Designing a nanobody against an Acinetobacter POTRA domain-containing protein

The surface this nanobody covers, on a POTRA domain-containing protein from Acinetobacter, is mostly helical. The helices expose phenylalanines and other nonpolar side chains among polar and charged ones, while adjoining strands and loops offer backbone for hydrogen bonding. All structures and binding effects described here come from computation, and none is measured.

Target sequence: MNFKIISSSITTLLLSLSIPSYATELDDYLIQNQLIEQNYKIKDSKNLDDVLNALSDEDSRVLPVQIDQNTVIEKIRLYHDHIDLEGIITSENFKQFSDSMGKEKTQQFLMQGMLENCGLIFENEFQRRNPYYVKMKLSSAEKVYELKLKNDQCQF

Starting nanobody: QVQLQQSGGGLVQAGGSLRLSCAASGRTSSIRLMGWFRQAPGKEREFVGGIAGFDGSTTYADSVRGRFTISRDDAKATVYLQMNSLKPEDTAVYYCATDDGLLYFGSDSDGTIWGQGTQVTVSS

Computed backbone of the complex, before any changes:
């Protein structure tokens, strides 16, 4: 809930004000509290993890959440250097397709989907300007797919 | 939104051939996986085969392997199902389908998008 609402409205207003910044409300809070620098570089990773843990606890209160018609997220935890995500793919069409394609091809397909959504996955500037990755565990029926995407694989 | 428009189909003698088409319109950049399914009267819908958009690889159900071929034309956003050596048991309504926005972290995904279906009838 808060994860998505924070990202959309403020970015549009800031672009109209002549400074090209894609900072989120979270980035601004972290700068104000001296956890990251004005250039978004991490200054205090220990206290940053404390803030991100509290945010993760708050986001966890609304889980599970359906993020699209085919995907439910069951777990999210944010860290200064990565995100842990766990979810379920609920599409019967995907299940039949993945049964036919096999596990290796299915992981390639899912990784392509992640790569095309880099901006939504790494939505905060501190996640783009520091070494950062997402680890995603997705379940469909009895199969589990583990994926890792580093921010340096993305173009922002 | 993605829409799928099917064409082809009809009545054919056993041993004959048909080609089905599935043309995508709208947000076609979201199409990553196009599947063909069929449903015979009184039976559940079953997977026939599919094509992965990112590398063009294809897969087929055992019942059609060697007889059916899936191909695509990216310029036309169209996927084809070439059906050869048709048998009476291939008689069904055929559907193409795609999953819009799988791992799409936004509220505007449409989920599974189905074509309107086309009848294939194979007479003995």
């Amino acid at each position: 809930m808060n994860f998505k609402i924070i990202s959309s409205s403020i970015t549009t207003l800031l672009l109209s004000l002549s400074i090209p910044s894609y900072a989120t409300e979270l980035d601004d809070y972290l700068i104000q509290n001296q956890l990251i620098e004005q250039n978004y570089k991490i200054k205090d990773s220990k206290n940053l993890d404390d803030v991100l843990n509290a945010l993760s606890d708050e986001d966890s209160r609304v889980l599970p959440v359906q993020i699209d018609q085919n995907t439910v997220i069951e777990k999210i935890r944010l860290y200064h250097d990565h995100i842990d995500l766990e979810g379920i793919i609920t599409s019967e069409n995907f299940k039949q397709f993945s049964d036919s394609m096999g596990k290796e091809k299915t992981q390639q397909f899912l990784m392509q989907g992640m790569l095309e959504n880099c901006g939504l996955i790494f939505e905060n500037e501190f996640q783009r300007r520091n070494p950062y990755y997402v680890k995603m565990k997705l379940s469909s029926a009895e199969k589990v797919y583990e994926l890792k995407l580093k921010n340096d694989q993305c173009q922002f | 939104q993605v829409q799928l428009q099917q064409s082809g189909g009809g009545l054919v003698q056993a041993g004959g051939s048909l080609r089905l088409s599935c043309a995508a319109s709208g947000r076609t950049s979201s199409i990553r996986l196009m599947g063909w399914f069929r449903q015979a009267p009184g039976k559940e819908r079953e997977f026939v085969g599919g094509i992965a958009g990112f590398d063009g690889s294809t897969t087929y159900a055992d019942s059609v392997r060697g007889r059916f071929t899936i191909s695509r034309d990216d310029a036309k956003a169209t996927v084809y199902l070439q059906m050869n050596s048709l048998k009476p048991e291939d008689t069904a309504v055929y559907y193409c389908a795609t999953d819009d926005g799988l791992l799409y972290f936004g509220s505007d995904s449409d989920g599974t998008i189905w074509g309107q279906g086309t009848q294939v009838t194979v007479s003995s």

Numbering is sequential along each chain, with no antibody scheme. The nanobody's CDR1, CDR2 and framework lie against the helices carrying target Phe97 and Phe109, while CDR3 reaches the target's Ile67 to Asn70 stretch. Each mutant is made from the best design so far, called the baseline, and compared with it.

The Asp100His, Phe105Trp mutant is predicted to bind the target worse. In the baseline, binder Phe105 nestles among target Ile67, Asn117, Leu120, Ile121 and Met136, whereas binder Asp100 only grazes target Asn70. The larger indole may fit that mostly nonpolar site poorly, but the mutant has no reliable structure in which to check this.

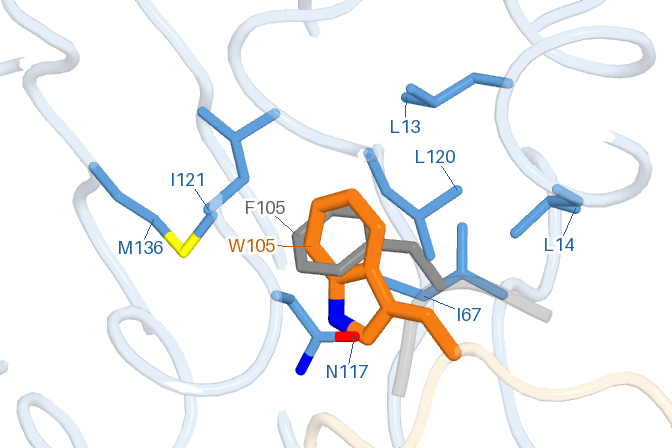
Phe105Trp, with the old side chain gray, the new one orange and target residues blue, including Ile67, Leu120, Ile121 and Met136. Dashes in these pictures mark polar contacts in a single prediction; the description keeps to bonds found in a majority of the models.

The Arg32His, Leu102Met, Thr112Tyr mutant is one to drop, with weaker predicted binding. Binder Arg32 normally forms a salt bridge with target Glu116, and binder Leu102 rests against target Asn70, Ile89, Phe94 and Phe109. Binder Thr112 hardly meets the target. The new contacts are uncertain, though a flexible methionine might fill the leucine's place less snugly.

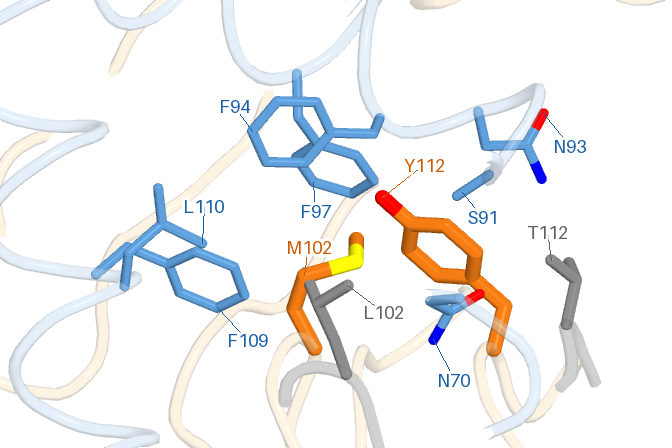
Leu102Met and Thr112Tyr near target Asn70, Asn93, Phe94 and Phe109.

When Leu33Ala, Phe54Tyr and Leu102Tyr are modeled together, the complex is greatly destabilized. All three original side chains touch target Phe109, and binder Leu33 also meets target Phe97. No dependable pose emerges, but shrinking one side chain while adding bulk and hydroxyls to the others plausibly disrupts this hydrophobic cluster.

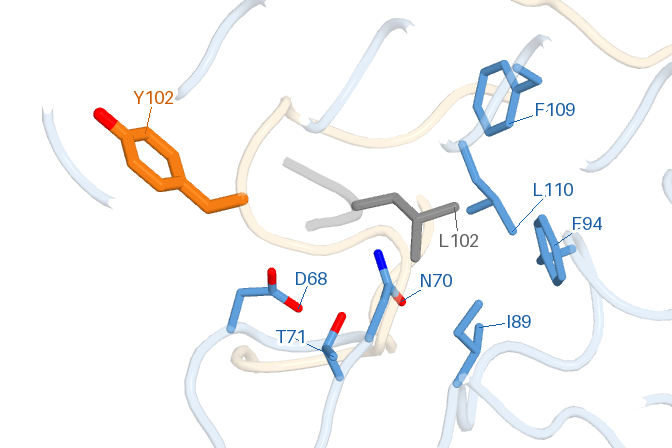
Leu102Tyr laid onto the baseline pose, beside target Ile89, Phe94 and Phe109.

Next come Thr59Tyr, Gly111Tyr and Thr112Tyr: predicted binding worsens sharply. Binder Thr59 in CDR2 leans on target Phe97 and hydrogen-bonds to target Ser100, while the two CDR3 residues skim the target's loops. The mutant cannot be placed with confidence, so crowding by the large rings is only an inference.

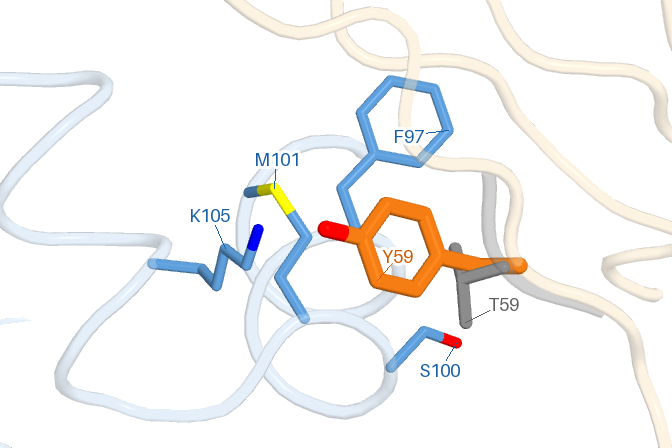
Thr59Tyr with target Phe97, Ser100, Met101 and Lys105.

The Leu103Lys, Asp110Leu mutant is expected to bind less well. Binder Leu103 hydrogen-bonds through its backbone to target Asp68 and Asn117, and sets its side chain against target Leu110 and Leu138. Binder Asp110 merely brushes target Gln69. Putting a lysine's charge among leucines is a likely cost, although the new geometry is unresolved.

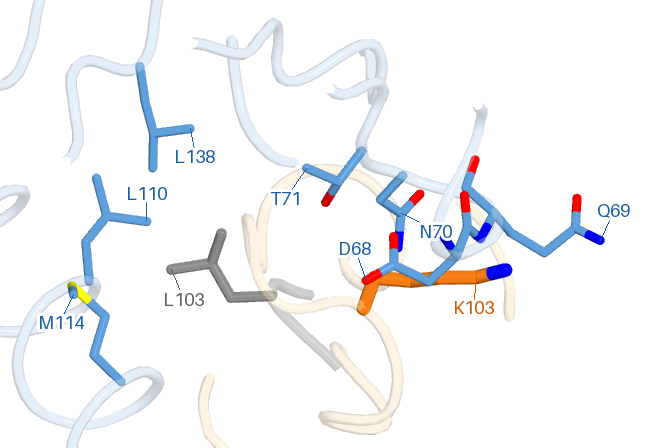
Leu103Lys superimposed on the baseline pose, near target Asp68, Leu110 and Leu138.

The Asp99Asn, Phe105Asp mutant is set aside, since its computed binding is poorer. Binder Asp99 hydrogen-bonds to target Ser91 and the backbone of target Phe94, and asparagine keeps that shape without the charge. The other mutation swaps a ring for a carboxylate beside target Ile67, Leu120 and Ile121. Either could hurt, and there is no trustworthy pose to consult.

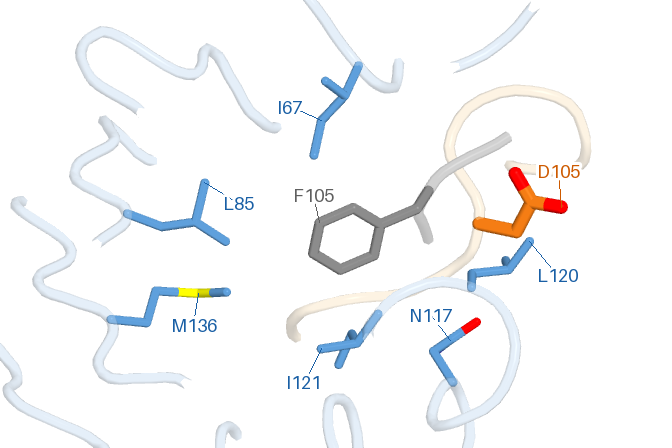
Phe105Asp laid onto the baseline pose, among target Ile67, Leu120, Ile121 and Met136.

Modeling Asp55Tyr, Asp99Glu and Thr112Phe leaves the complex far less stable. Tyrosine cannot make the salt bridge that joins binder Asp55 to target Lys105, and glutamate may overshoot the hydrogen-bonding partners of binder Asp99. Phenylalanine adds bulk near the target's polar Ser91 and Asn93. Without a credible structure, these explanations remain tentative.

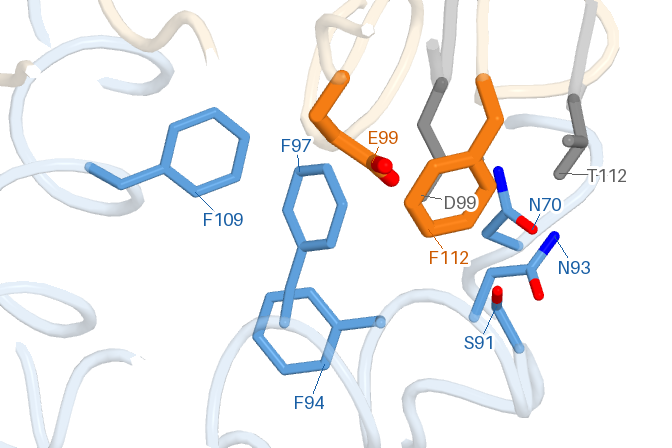
Thr112Phe and Asp99Glu near target Ser91, Asn93 and Phe94.

For Arg32Lys with Asp99Arg, predicted binding falls a long way. Lysine preserves the positive charge facing target Glu116, while arginine replaces a short hydrogen-bond acceptor near target Ser91 and Phe94 with a long donor. That reversal is the more natural suspect, but the mutant's placement is uncertain and neither change is tested alone.

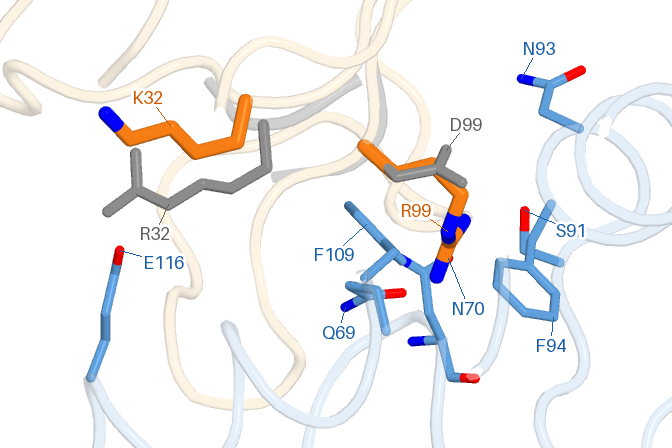
Asp99Arg and Arg32Lys overlaid on the baseline pose, with target Ser91, Phe94, Phe109 and Glu116.

The Gly35Arg, Thr59Asn mutant is predicted to bind much worse. Binder Gly35 lies just within reach of target Phe97, where an arginine may find little room. Asparagine also lacks the methyl group that could help binder Thr59 sit against the same ring. No reliable pose is available to support either idea.

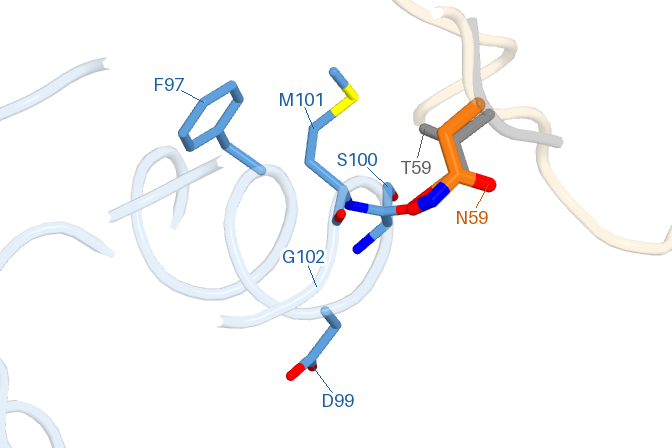
Thr59Asn beside target Phe97, Ser100 and Met101.

The Asp110Glu, Thr112Val mutant is discarded, as it is expected to bind worse. The glutamate grazes target Gln69 just as the aspartate does. The valine makes firmer contact with target Asn93, and binder Phe54 gains contact with target Gln112. These contacts do not explain the loss.

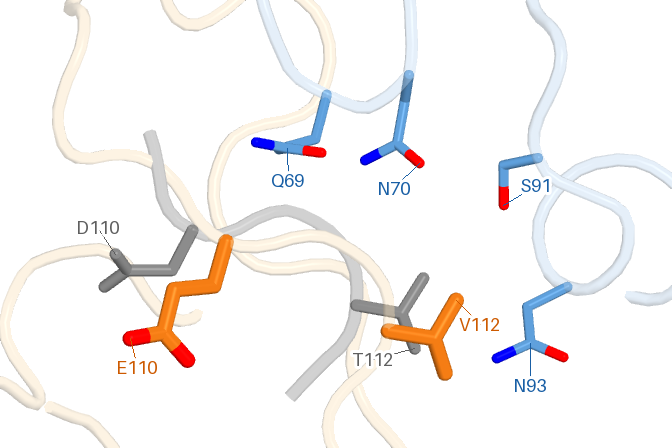
Thr112Val and Asp110Glu with target Gln69, Asn70, Ser91 and Asn93.

When Arg32Phe and Asp110Tyr are modeled, the complex is stabilized, and this mutant becomes the baseline. The salt bridge to target Glu116 disappears, the phenylalanine finds no lasting partner, and the tyrosine scarcely reaches target Gln69. The gains lie elsewhere: binder Ile31 now meets target Gln112 and Glu116, and binder Ala52 meets target Phe97, although binder Leu102 leaves target Asn70. The benefit may therefore come from a resettling of the loops, and it cannot be assigned to either mutation.

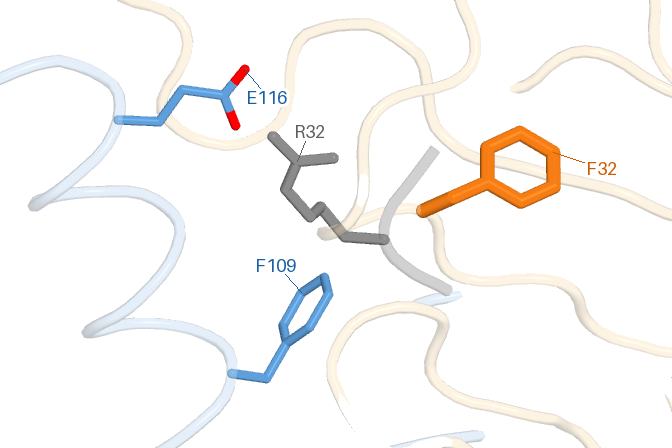
Arg32Phe with target Phe109 and Glu116.

Now take Ile51Val, Gly101Arg and Gly111Asp: predicted binding holds about level, and the baseline stays. The valine remains marginal to target Phe97 and the arginine has no steady partner, while the aspartate lies against target Gln69 and hydrogen-bonds to its backbone. The pose shifts, bringing binder Phe37 to target Glu92 and bonding the backbone of binder Tyr110 to target Asp68 and Asn70. Meanwhile, binder Phe47 and Thr59 lose some helical contacts, so gains and losses may cancel.

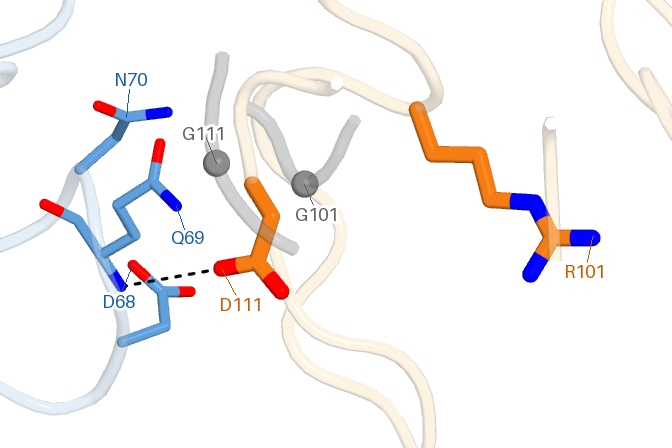
Gly111Asp and Gly101Arg beside target Asp68, Gln69 and Asn70.

The Gly111His, Thr112Asn mutant is computed to bind far worse. The histidine stays at the fringe of the interface, the asparagine hydrogen-bonds to target Asn93, and binder Trp114 joins it against that residue. However, binder Ala52 and Thr59 lose target Phe97, and binder Phe47 loses target Gln96. A new polar contact seems to be poor compensation for that packing.

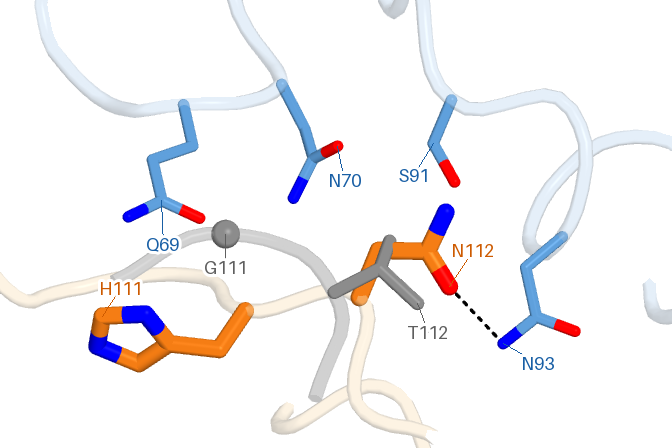
Thr112Asn and Gly111His near target Gln69, Asn70, Ser91 and Asn93.

The Ala52Leu, Tyr104Asn, Gly106Asp mutant is a keeper, with better predicted binding, and all three mutations enter the baseline. Where binder Ala52 touches only target Phe97, leucine also reaches target Met101, Lys105 and Phe109, apparently filling a largely nonpolar space between the helices. Binder positions 104 and 106 keep their backbone hydrogen bonds to target Asp68 and Ile67, which need no particular side chain. The backbones of binder Gly101 and Leu103 gain bonds to target Asn70 and Thr71, respectively. The leucine offers an appealing explanation, but its contribution is not isolated.

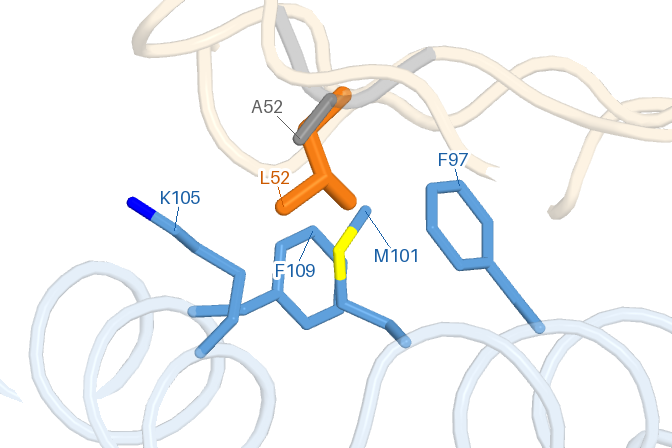
Ala52Leu among target Phe97, Met101, Lys105 and Phe109.

With Ser57Thr and Asp99Tyr, the modeled complex is strongly destabilized. The threonine keeps the serine's hydrogen bond to target Lys105 but loses target Met101. The tyrosine gives up the aspartate's bond to target Ser91, bonding instead to the backbone of target Asn93 and Phe94 and pressing against both and target Phe97. Binder Leu52 loses that last ring, and binder Phe37 loses target Gln96, suggesting that the tyrosine makes its contacts at its neighbors' expense.

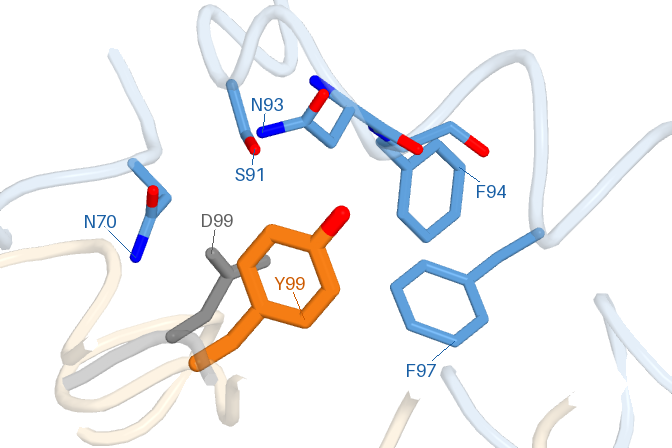
Asp99Tyr with target Ser91, Asn93, Phe94 and Phe97.

In the case of Ser30Gly with Thr59Asn, predicted binding worsens. Glycine removes the hydrogen bond from binder Ser30 to target Glu116. The asparagine still bonds to the backbone of target Ser100, but loses the threonine's bond to that side chain and its contact with target Phe97. Threonine probably suits this spot because it offers both a hydroxyl and a methyl, though either mutation could account for the decline.

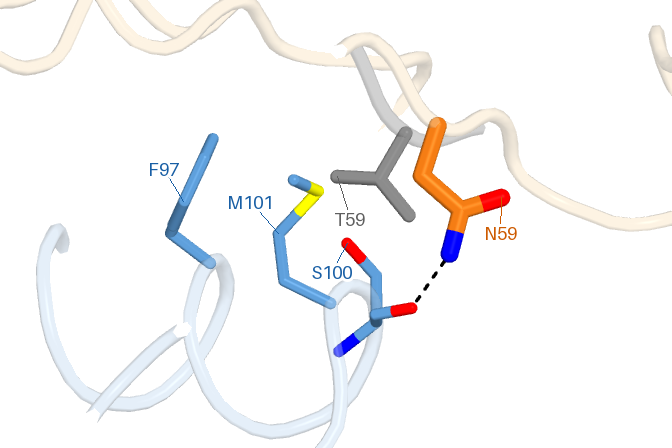
Thr59Asn with target Phe97, Ser100 and Met101.

The best design overall carries Arg32Phe, Ala52Leu, Tyr104Asn, Gly106Asp and Asp110Tyr. It is predicted to bind far better than the starting nanobody, with moderate confidence in the modeled interface.

Final sequence: QVQLQQSGGGLVQAGGSLRLSCAASGRTSSIFLMGWFRQAPGKEREFVGGILGFDGSTTYADSVRGRFTISRDDAKATVYLQMNSLKPEDTAVYYCATDDGLLNFDSDSYGTIWGQGTQVTVSS

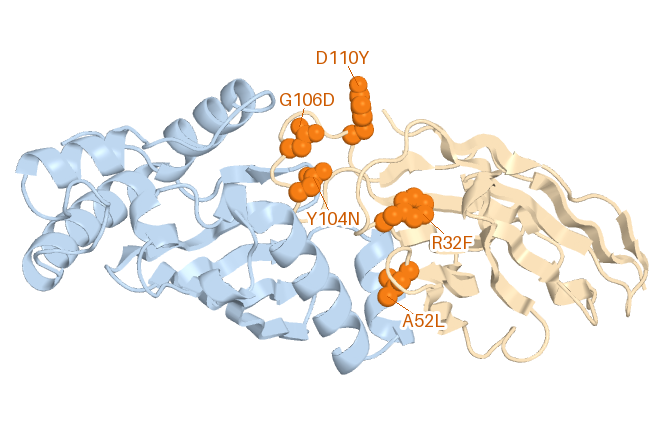
The whole final complex, with the target pale blue, the binder pale orange and side chains that differ from the start as orange spheres.

The predictions favor a binder that covers target Phe94, Phe97 and Phe109 with well-fitted hydrophobic side chains, here the binder's Leu33, Phe47, Leu52, Phe54 and Leu102. They also favor nonpolar residues at binder positions 103 and 105, facing target Leu110, Leu138, Ile67 and Ile121. Along target Ile67 to Thr71, the CDR3 backbone supplies most of the hydrogen bonds, and binder positions 104 and 106 accept small polar side chains.

Around this core, the favored design keeps short polar residues: binder Asp99 at target Ser91, binder Thr59 at target Ser100, binder Ser30 at target Glu116, and binder Asp55 and Ser57 at target Lys105. The salt bridge from binder position 32 is dispensable. Every mutant that replaces binder Thr59, Asp99 or the lightly engaged Thr112 fares worse, though always in company with other mutations. The predictions therefore favor leaving those residues alone, keeping charge out of the hydrophobic sites, and avoiding new contacts that cost packing on target Phe97.